# Fitting a nanobody to an HTH cro/C1-type domain

A protein surface that mixes charged and nonpolar groups sets a binder two tasks at once. It must cover the hydrocarbon, and it must offer partners to any charges that it cuts off from water. The target here, an HTH cro/C1-type domain-containing protein, posed this problem with a site where arginine, glutamate and lysine lay beside leucine and alanine, across helices and adjoining loops.

The target sequence, which may be one domain of the protein: MKKVPDILSVFGDRVRELRQAKGLSQEGFATACGLDRTYISGIERGKRNVSLRNMKLIAHSLGVKLSTLVEGL

The starting nanobody: EVQLVESGGGVVQPGGSLRLSCAASGSAVSNYWLYWYRQAAGIERELIATILRDGTTLYVDSVKGRFTISRDNSENTMYLQMNSLRAEDTGLYYCAATLTYRGWSSKYWGQGTLVTVSS

The two are predicted to dock like this:
């Protein structure tokens, strides 16, 4: 293991990976969540401290449990 | 640290099937989010299938219904069953793993196994 990264960066990386695993563009994913494309981009870059409500929307749109999305954080 | 070794690649006719294996050592596959990627010549490596620790599977549209990712914790191995293969599935297939414990962001890669779909 190289380092323990910031929680926002880890969360953002997970969101990006799962979005890509579903074959969704950032714009397509934002539409599915009902959120702004710029907001999704900011999340994936680790720049947004995402609210619990928005984390739930994201998990739902990815087809995963919120507990799975945040496991180990 | 986990080490990953892919096997099962080969030459197959269109419409055929192939099963890839990703054998892990040094750590249990149950600790990881697991992935299959592929890379065709001149194209960036593409994530095609994912299996999460709880067994949830995710696929890109181009492989849905044809490819199945699975995991056997007792054999410490991940699999990719590829059915109805097409010429465009030709490429180097990599397994990968990311640690979901304690917020680690490290990704571990295998060496790749070549799949060629041609008549």
């Amino acid at each position: 293991m190289k380092k323990v990264p910031d929680i926002l960066s880890v969360f953002g990386d997970r969101v990006r990976e799962l979005r890509q695993a579903k074959g969704l563009s950032q714009e397509g994913f934002a539409t599915a969540c009902g959120l702004d494309r710029t907001y999704i981009s900011g999340i994936e870059r680790g720049k947004r401290n995402v609210s619990l409500r928005n984390m739930k929307l994201i998990a739902h749109s990815l087809g995963v449990k919120l507990s799975t999305l945040v496991e180990g954080l | 640290e986990v080490q990953l070794v892919e096997s099962g690649g080969g030459v197959v006719q269109p419409g055929g099937s192939l099963r890839l294996s990703c054998a892990a050592s040094g750590s249990a596959v149950s600790n990881y989010w697991l992935y299959w990627y592929r890379q065709a010549a001149g194209i960036e490596r593409e994530l095609i299938a994912t299996i999460l620790r709880d067994g949830t599977t995710l696929y890109v549209d181009s492989v849905k219904g044809r490819f199945t990712i699975s995991r056997d914790n007792s054999e410490n191995t991940m699999y990719l069953q590829m059915n109805s293969l097409r010429a465009e599935d030709t490429g180097l297939y990599y397994c990968a793993a990311t640690l979901t414990y304690r917020g680690w962001s490290s990704k571990y890669w295998g060496q790749g196994t070549l799949v060629t779909v041609s008549s």

All structures were predicted, and effects on binding were inferred from computed assessments of their interfaces rather than measured. Numbering is sequential along each chain and follows no antibody scheme.

In the starting model, the binder's Trp33, in the first complementarity-determining region (CDR1), lay against target Arg14 and Leu18 and hydrogen-bonded to Glu71. CDR2 reached target Leu18, Ala21, Thr68 and Glu71, while CDR3 met Arg14, Glu17 and Glu71. Each variant was made from the best design so far, called the incumbent.

## 1. Tyr59 to Phe

Replacing the binder's Tyr59 with Phe, in CDR2, had a neutral predicted effect, and the starting design remained the incumbent. Either ring only grazed target Ala21 and Lys22. Phenylalanine is tyrosine without its hydroxyl, so the result suggests that this group contributed little.

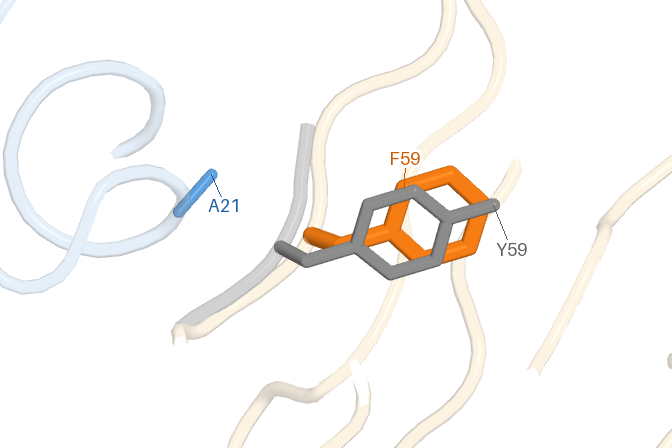
Tyr59 to Phe near target Ala21, with the old side chain in gray, the new one in orange and the target residue in blue. Dashes in these pictures mark polar contacts in a single prediction; the text goes by what most predictions agree on, which may be fewer bonds.

## 2. Asp54 to Val

For Asp54 to Val, also in CDR2, the predicted effect was negative, and the variant was dropped. The aspartate had formed a hydrogen bond with target Thr68, which a valine side chain cannot do. That loss is a plausible cause, although the new complex was too uncertain to inspect.

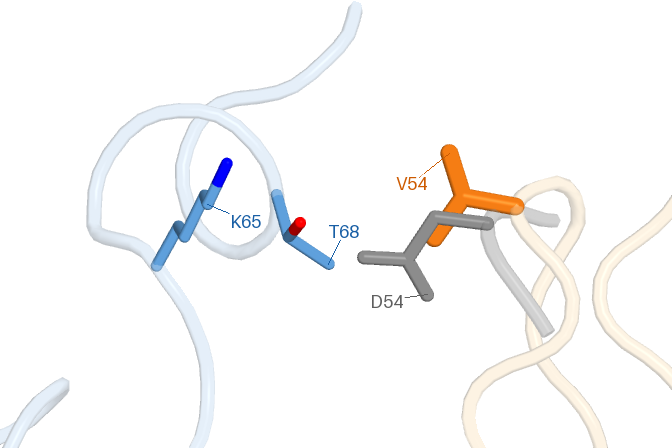
Asp54 to Val, beside target Lys65 and Thr68.

## 3. Trp104 to Asn

Trp104 to Asn, in CDR3, was predicted to be neutral and was not kept. Neither residue made consistent contact with the target in these models, which may explain why a large aromatic ring could give way to a small amide with so little consequence.

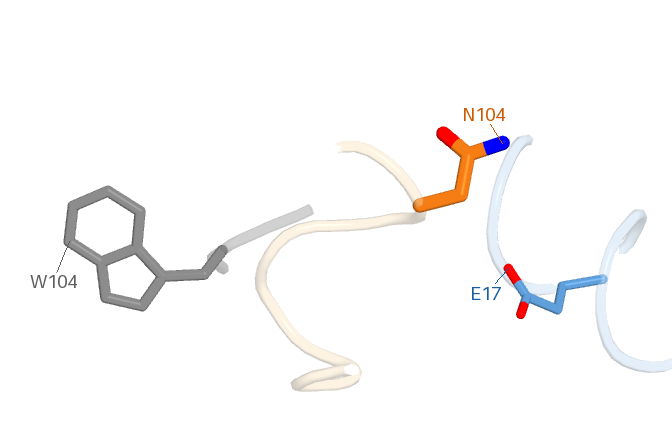
Trp104 to Asn with target Glu17, the old binder superimposed on the new pose.

## 4. Asp54 to Ser

Changing the binder's Asp54 to Ser had a negative predicted effect, so the aspartate stayed. Serine can form hydrogen bonds, but it is shorter and uncharged, and may have been a poorer partner for target Thr68. The variant could not be placed reliably enough to check.

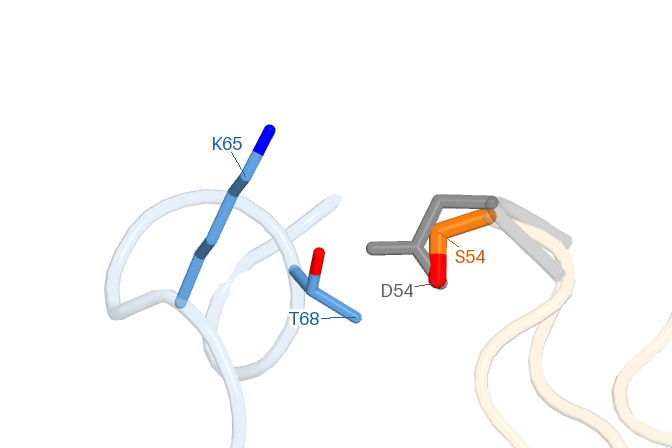
Asp54 to Ser near target Lys65 and Thr68, the variant superimposed on the earlier design's pose.

## 5. Leu58 to Asp

With Leu58 to Asp, in CDR2, the prediction was negative and the incumbent stood. The leucine had rested against target Leu18 and Ala21, a small nonpolar patch on a helix. No dependable arrangement emerged for the variant, but a carboxylate on that patch would be expected to lose water without gaining a polar partner.

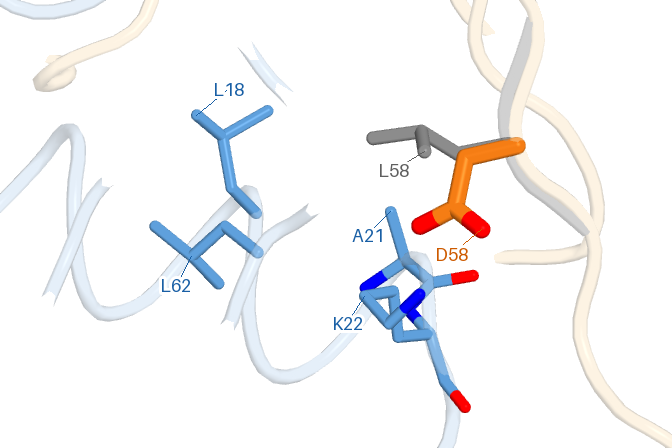
Leu58 to Asp, overlaid on the earlier design's pose, with target Leu18, Ala21, Lys22 and Leu62.

## 6. Ser106 to Trp

The predicted effect of Ser106 to Trp, in CDR3, was neutral, and the replacement was not adopted. Where serine had made no lasting contact, tryptophan lay against target Lys2, and the binder's Trp33 also gained packing with target Glu71. Added contacts therefore did not guarantee a better design.

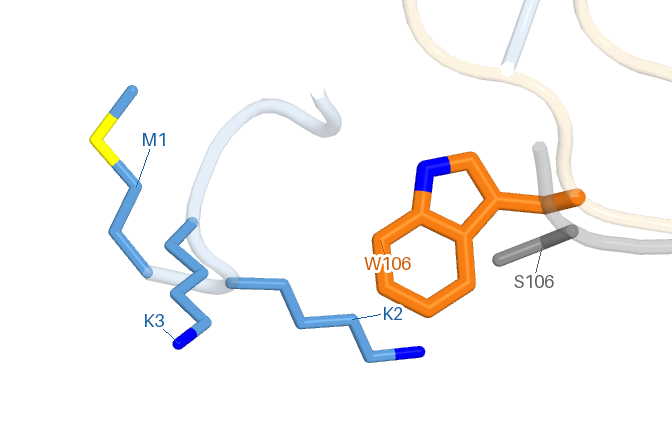
Ser106 to Trp, with target Met1, Lys2 and Lys3.

## 7. Trp33 to Tyr and Thr100 to Ser

Together, Trp33 to Tyr in CDR1 and Thr100 to Ser in CDR3 gave a negative predicted effect, and neither was retained. The tryptophan had covered target Arg14 and Leu18 and hydrogen-bonded to Glu71. The threonine had touched that same glutamate while its backbone bonded to target Arg14.

Both replacements made side chains smaller and may have loosened the fit. The variant's geometry was uncertain, however, and the cost could not be assigned to either one.

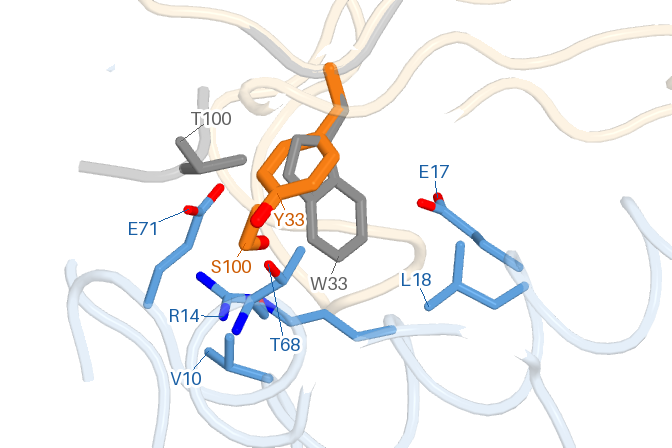
Trp33 to Tyr and Thr100 to Ser, overlaid on the earlier design's pose, with target residues including Arg14, Leu18 and Glu71.

## 8. Asp54 to Asn

Asp54 to Asn, in CDR2, came out negative in the prediction and was discarded. Asparagine keeps roughly the shape of aspartate but lacks its charge. Taken with valine and serine, this suggested that the carboxylate itself mattered in the starting design, perhaps as a stronger hydrogen-bond acceptor for target Thr68 or through attraction to nearby target Lys65. The model was too doubtful to settle the question.

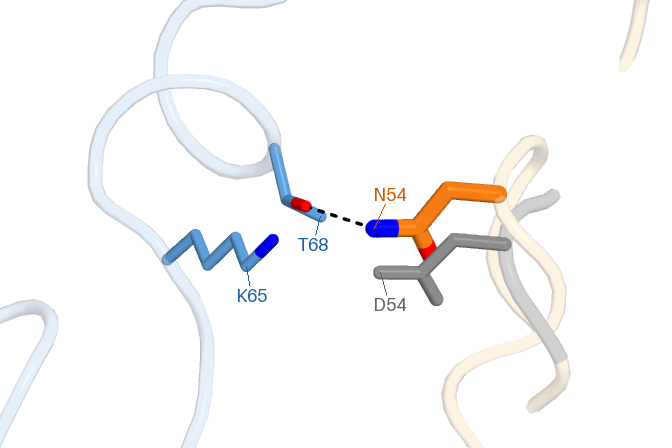
Asp54 to Asn, next to target Lys65 and Thr68.

## 9. Ser106 to Arg

Ser106 to Arg, in CDR3, had a positive predicted effect, and this variant became the incumbent. Like the serine, the arginine had no consistent target partner. The differences appeared elsewhere: binder Val60 settled against target Gly23, and binder Thr100 gained a hydrogen bond to target Arg14 and packing with Gly72. Binder Leu52 meanwhile lost contact with target Leu18 and Thr68.

The nanobody seems to have shifted on the site, but the contacts did not explain how arginine brought this about.

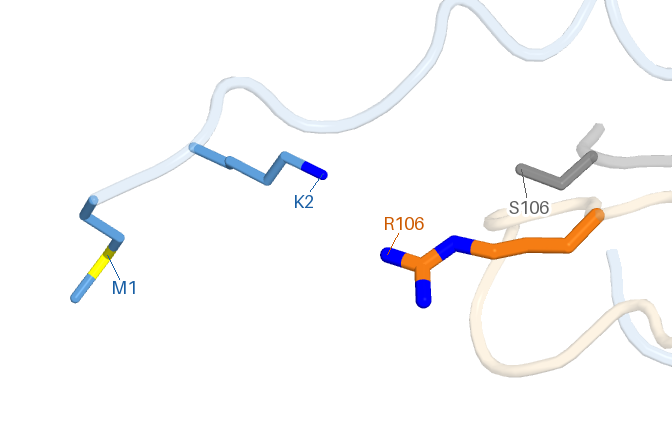
Ser106 to Arg, with target Met1 and Lys2.

## 10. Thr50 to Trp and Ser105 to Asn

When Thr50 to Trp in CDR2 was paired with Ser105 to Asn in CDR3, the predicted effect was strongly negative, and both were rejected. The threonine had only brushed target Ala21, and the serine had made no regular contact. A residue with little contact may still have little spare room, so tryptophan could have crowded the interface. Without a trustworthy model or separate variants, this remained a guess.

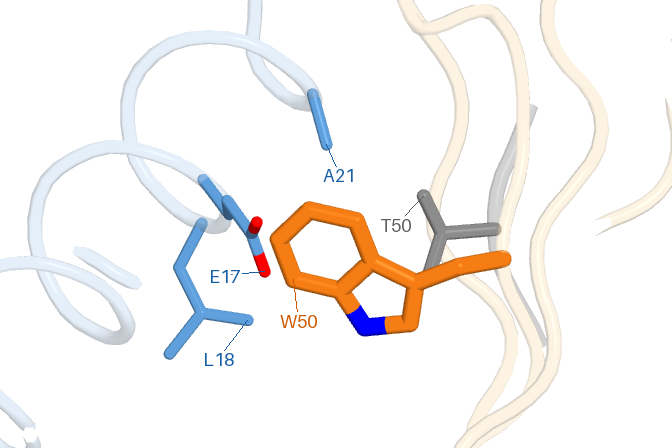
Thr50 to Trp, near target Glu17, Leu18 and Ala21.

## 11. Thr98 to Ser and Trp104 to Arg

The CDR3 replacements Thr98 to Ser and Trp104 to Arg were jointly positive in their predicted effect, and both entered the incumbent. Binder position 98 lost a marginal contact with target Glu17. Trp104, though unengaged in the starting design, had by now come to lie along target Lys2, Lys3, Val4 and Pro5. Arginine exchanged that packing for a hydrogen bond to the backbone of target Lys2.

Backbone carbonyls can accept hydrogen bonds from arginine even in a lysine-rich stretch. This may have helped, but neither replacement was tested alone.

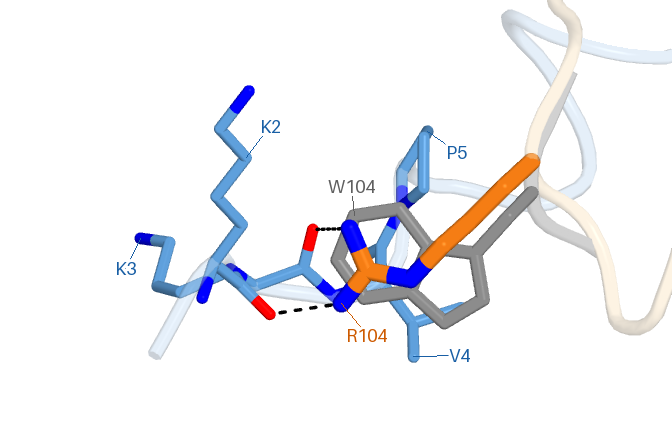
Trp104 to Arg, alongside target Lys2, Lys3, Val4 and Pro5.

## 12. Ser105 to Lys

A positive predicted effect followed from Ser105 to Lys, in CDR3, and the variant took over as incumbent. Serine had just reached target Val10, whereas lysine formed a salt bridge with target Glu17. Binder Lys107 gave up its own bridge to that glutamate, so one lysine effectively relieved another.

Binder Trp33 also gained contact with target Glu17, and binder Arg104 with target Pro5. Pairing the charge from position 105 may have allowed a closer fit around it.

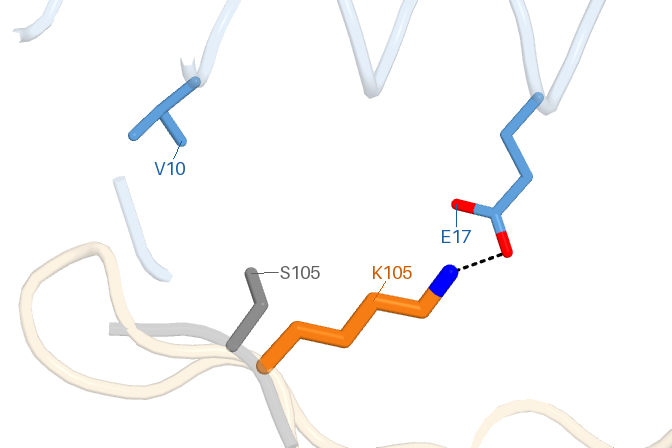
Ser105 to Lys, with target Val10 and Glu17.

## 13. Arg102 to Asn

Exchanging Arg102 for Asn, in CDR3, was neutral in the prediction and left the incumbent in place. Both residues made the same backbone-to-backbone hydrogen bond with target Gly72. Such a bond uses no side-chain atoms, so it can survive a replacement provided that the loop keeps its shape.

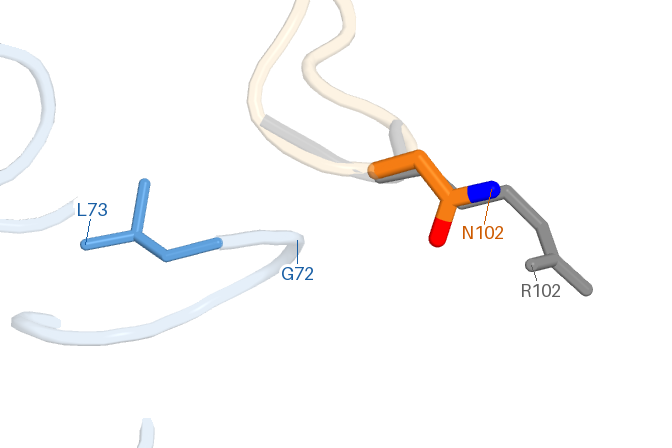
Arg102 to Asn, beside target Gly72 and Leu73.

## 14. Tyr101 to His

Tyr101 to His, in CDR3, had a negligible predicted effect and was not carried forward. Each residue made only glancing contact with target Gly72, so the interface apparently depended little on which of these rings was present.

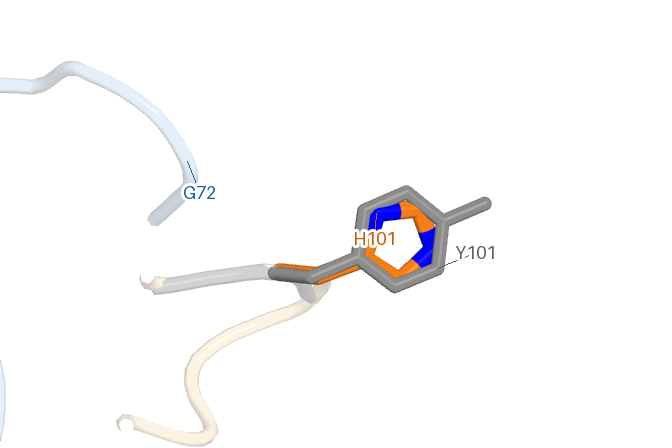
Tyr101 to His, near target Gly72.

## 15. Gly103 to Asp

For Gly103 to Asp, in CDR3, the predicted effect was sharply negative, and glycine was kept. Its backbone had hydrogen-bonded to that of target Gly72. Glycine permits close approaches and backbone angles that other residues resist, so aspartate may have distorted the loop or put a charge in a cramped space. The prediction gave no reliable placement to distinguish these possibilities.

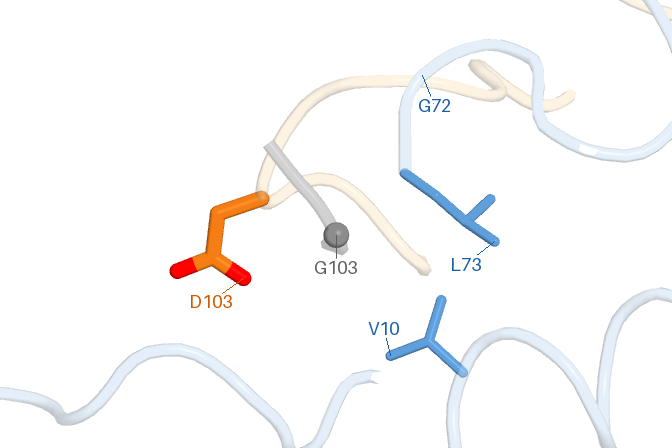
Gly103 to Asp, superimposed on the earlier design's pose, with target Val10, Gly72 and Leu73.

## 16. Trp33 to His

Trp33 to His, in CDR1, produced a large negative predicted effect and was set aside. In the incumbent, tryptophan spanned target Arg14, Glu17, Leu18 and Thr68 and hydrogen-bonded to Glu71. Histidine preserved the bond but lost the packing. A new contact between binder Leu52 and target Val64, and a restored bridge from binder Lys107 to target Glu17, did not compensate.

Much of tryptophan's value thus seemed to lie in its broad ring, which can cover both leucine and the hydrocarbon stems of charged residues.

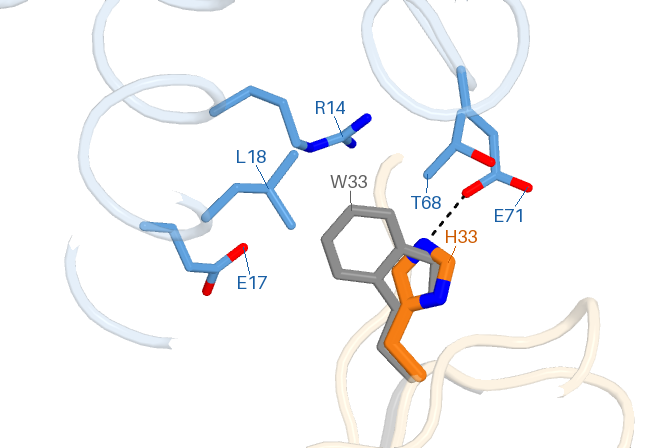
Trp33 to His, among target Arg14, Glu17, Leu18, Thr68 and Glu71.

## 17. Arg102 to Ile

The prediction for Arg102 to Ile, in CDR3, was negative, so the incumbent held. Isoleucine lost the backbone bond to target Gly72 and merely skimmed Arg14. Binder Trp33 lost its contact with target Thr68 and its bond to Glu71, and binder Thr100 its bond to target Arg14. In return, the backbone of binder Tyr101 bonded to target Arg14, and binder Lys105 and Lys107 gained bridges to target Asp13 and Glu17, respectively.

Since asparagine had been tolerated, loss of charge was an unlikely explanation. Isoleucine branches close to the backbone and may have bent the loop differently.

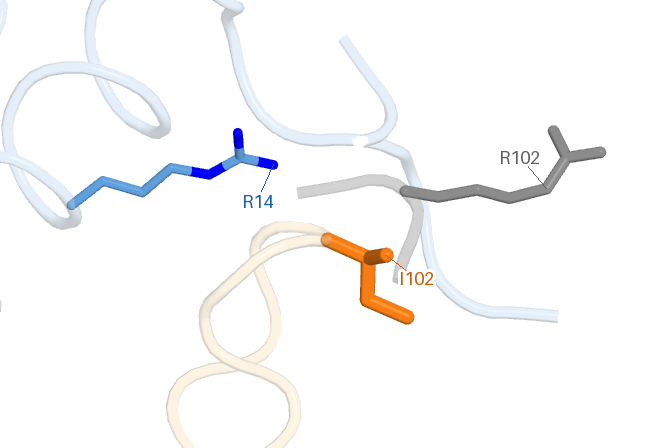
Arg102 to Ile near target Arg14, the old binder overlaid on the new pose.

## 18. Trp33 to Tyr and Arg104 to Asn

Combining Trp33 to Tyr in CDR1 with Arg104 to Asn in CDR3 had a strongly negative predicted effect, and the incumbent was unchanged. Tyrosine kept the bond to target Glu71 but lost tryptophan's packing. Arginine had bonded to the backbone of target Lys3 and leaned on Pro5 in the incumbent, and asparagine did neither.

Binder Thr100 also lost its links to target Arg14 and Gly72, and binder Arg102 its backbone bond to that glycine. Binder Asp54 and Thr100 gained packing with target Thr68 and Glu17, respectively. The pattern at position 33 echoed histidine, although either replacement could have contributed.

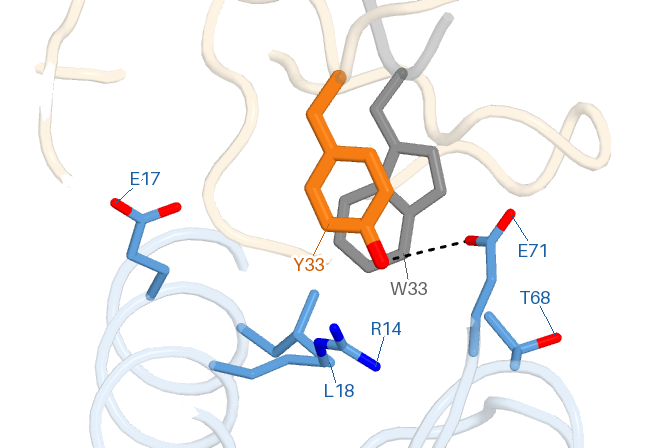
Trp33 to Tyr, among target Arg14, Glu17, Leu18, Thr68 and Glu71.

## The resulting design

The best design was variant 12: EVQLVESGGGVVQPGGSLRLSCAASGSAVSNYWLYWYRQAAGIERELIATILRDGTTLYVDSVKGRFTISRDNSENTMYLQMNSLRAEDTGLYYCAASLTYRGRKRKYWGQGTLVTVSS

It carried Thr98 to Ser, Trp104 to Arg, Ser105 to Lys and Ser106 to Arg, all in CDR3. Their combined predicted effect relative to the start was strongly positive, and the interface was modelled with moderate confidence.

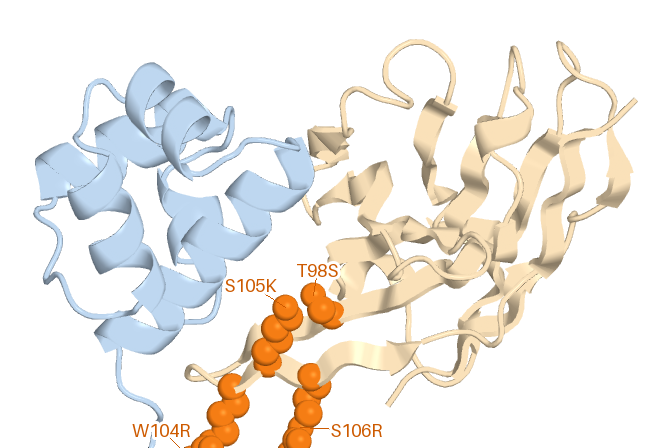
The whole final complex, with the target in pale blue, the binder in pale orange and the side chains that differ from the start as orange spheres.

## What this target wants from a binder

The predictions favored a broad aromatic side chain at binder position 33, where tryptophan covered target Arg14, Glu17, Leu18 and Thr68 while bonding to Glu71. Nonpolar binder residues Leu47, Leu58 and Val60 met the target from Ala21 to Gly23. The target's charges had polar partners: Glu17 took binder Tyr35 and Lys105, Glu71 took binder Arg53, and Arg14 took binder Thr100.

In CDR3, the models favored a backbone able to pair with target Gly72, with glycine at 103 and arginine or asparagine at 102. They also favored long, basic side chains at 104 to 106, although the benefit of Arg104 was never isolated and that of Arg106 had no direct contact to explain it. In CDR2, aspartate was preferred at 54 in the starting design, even though its bond to target Thr68 was absent from the final interface.

The predictions argued against smaller rings at binder position 33, an acid at 58 or 103, isoleucine at 102, removal of the carboxylate at 54 and, less certainly, bulk at 50.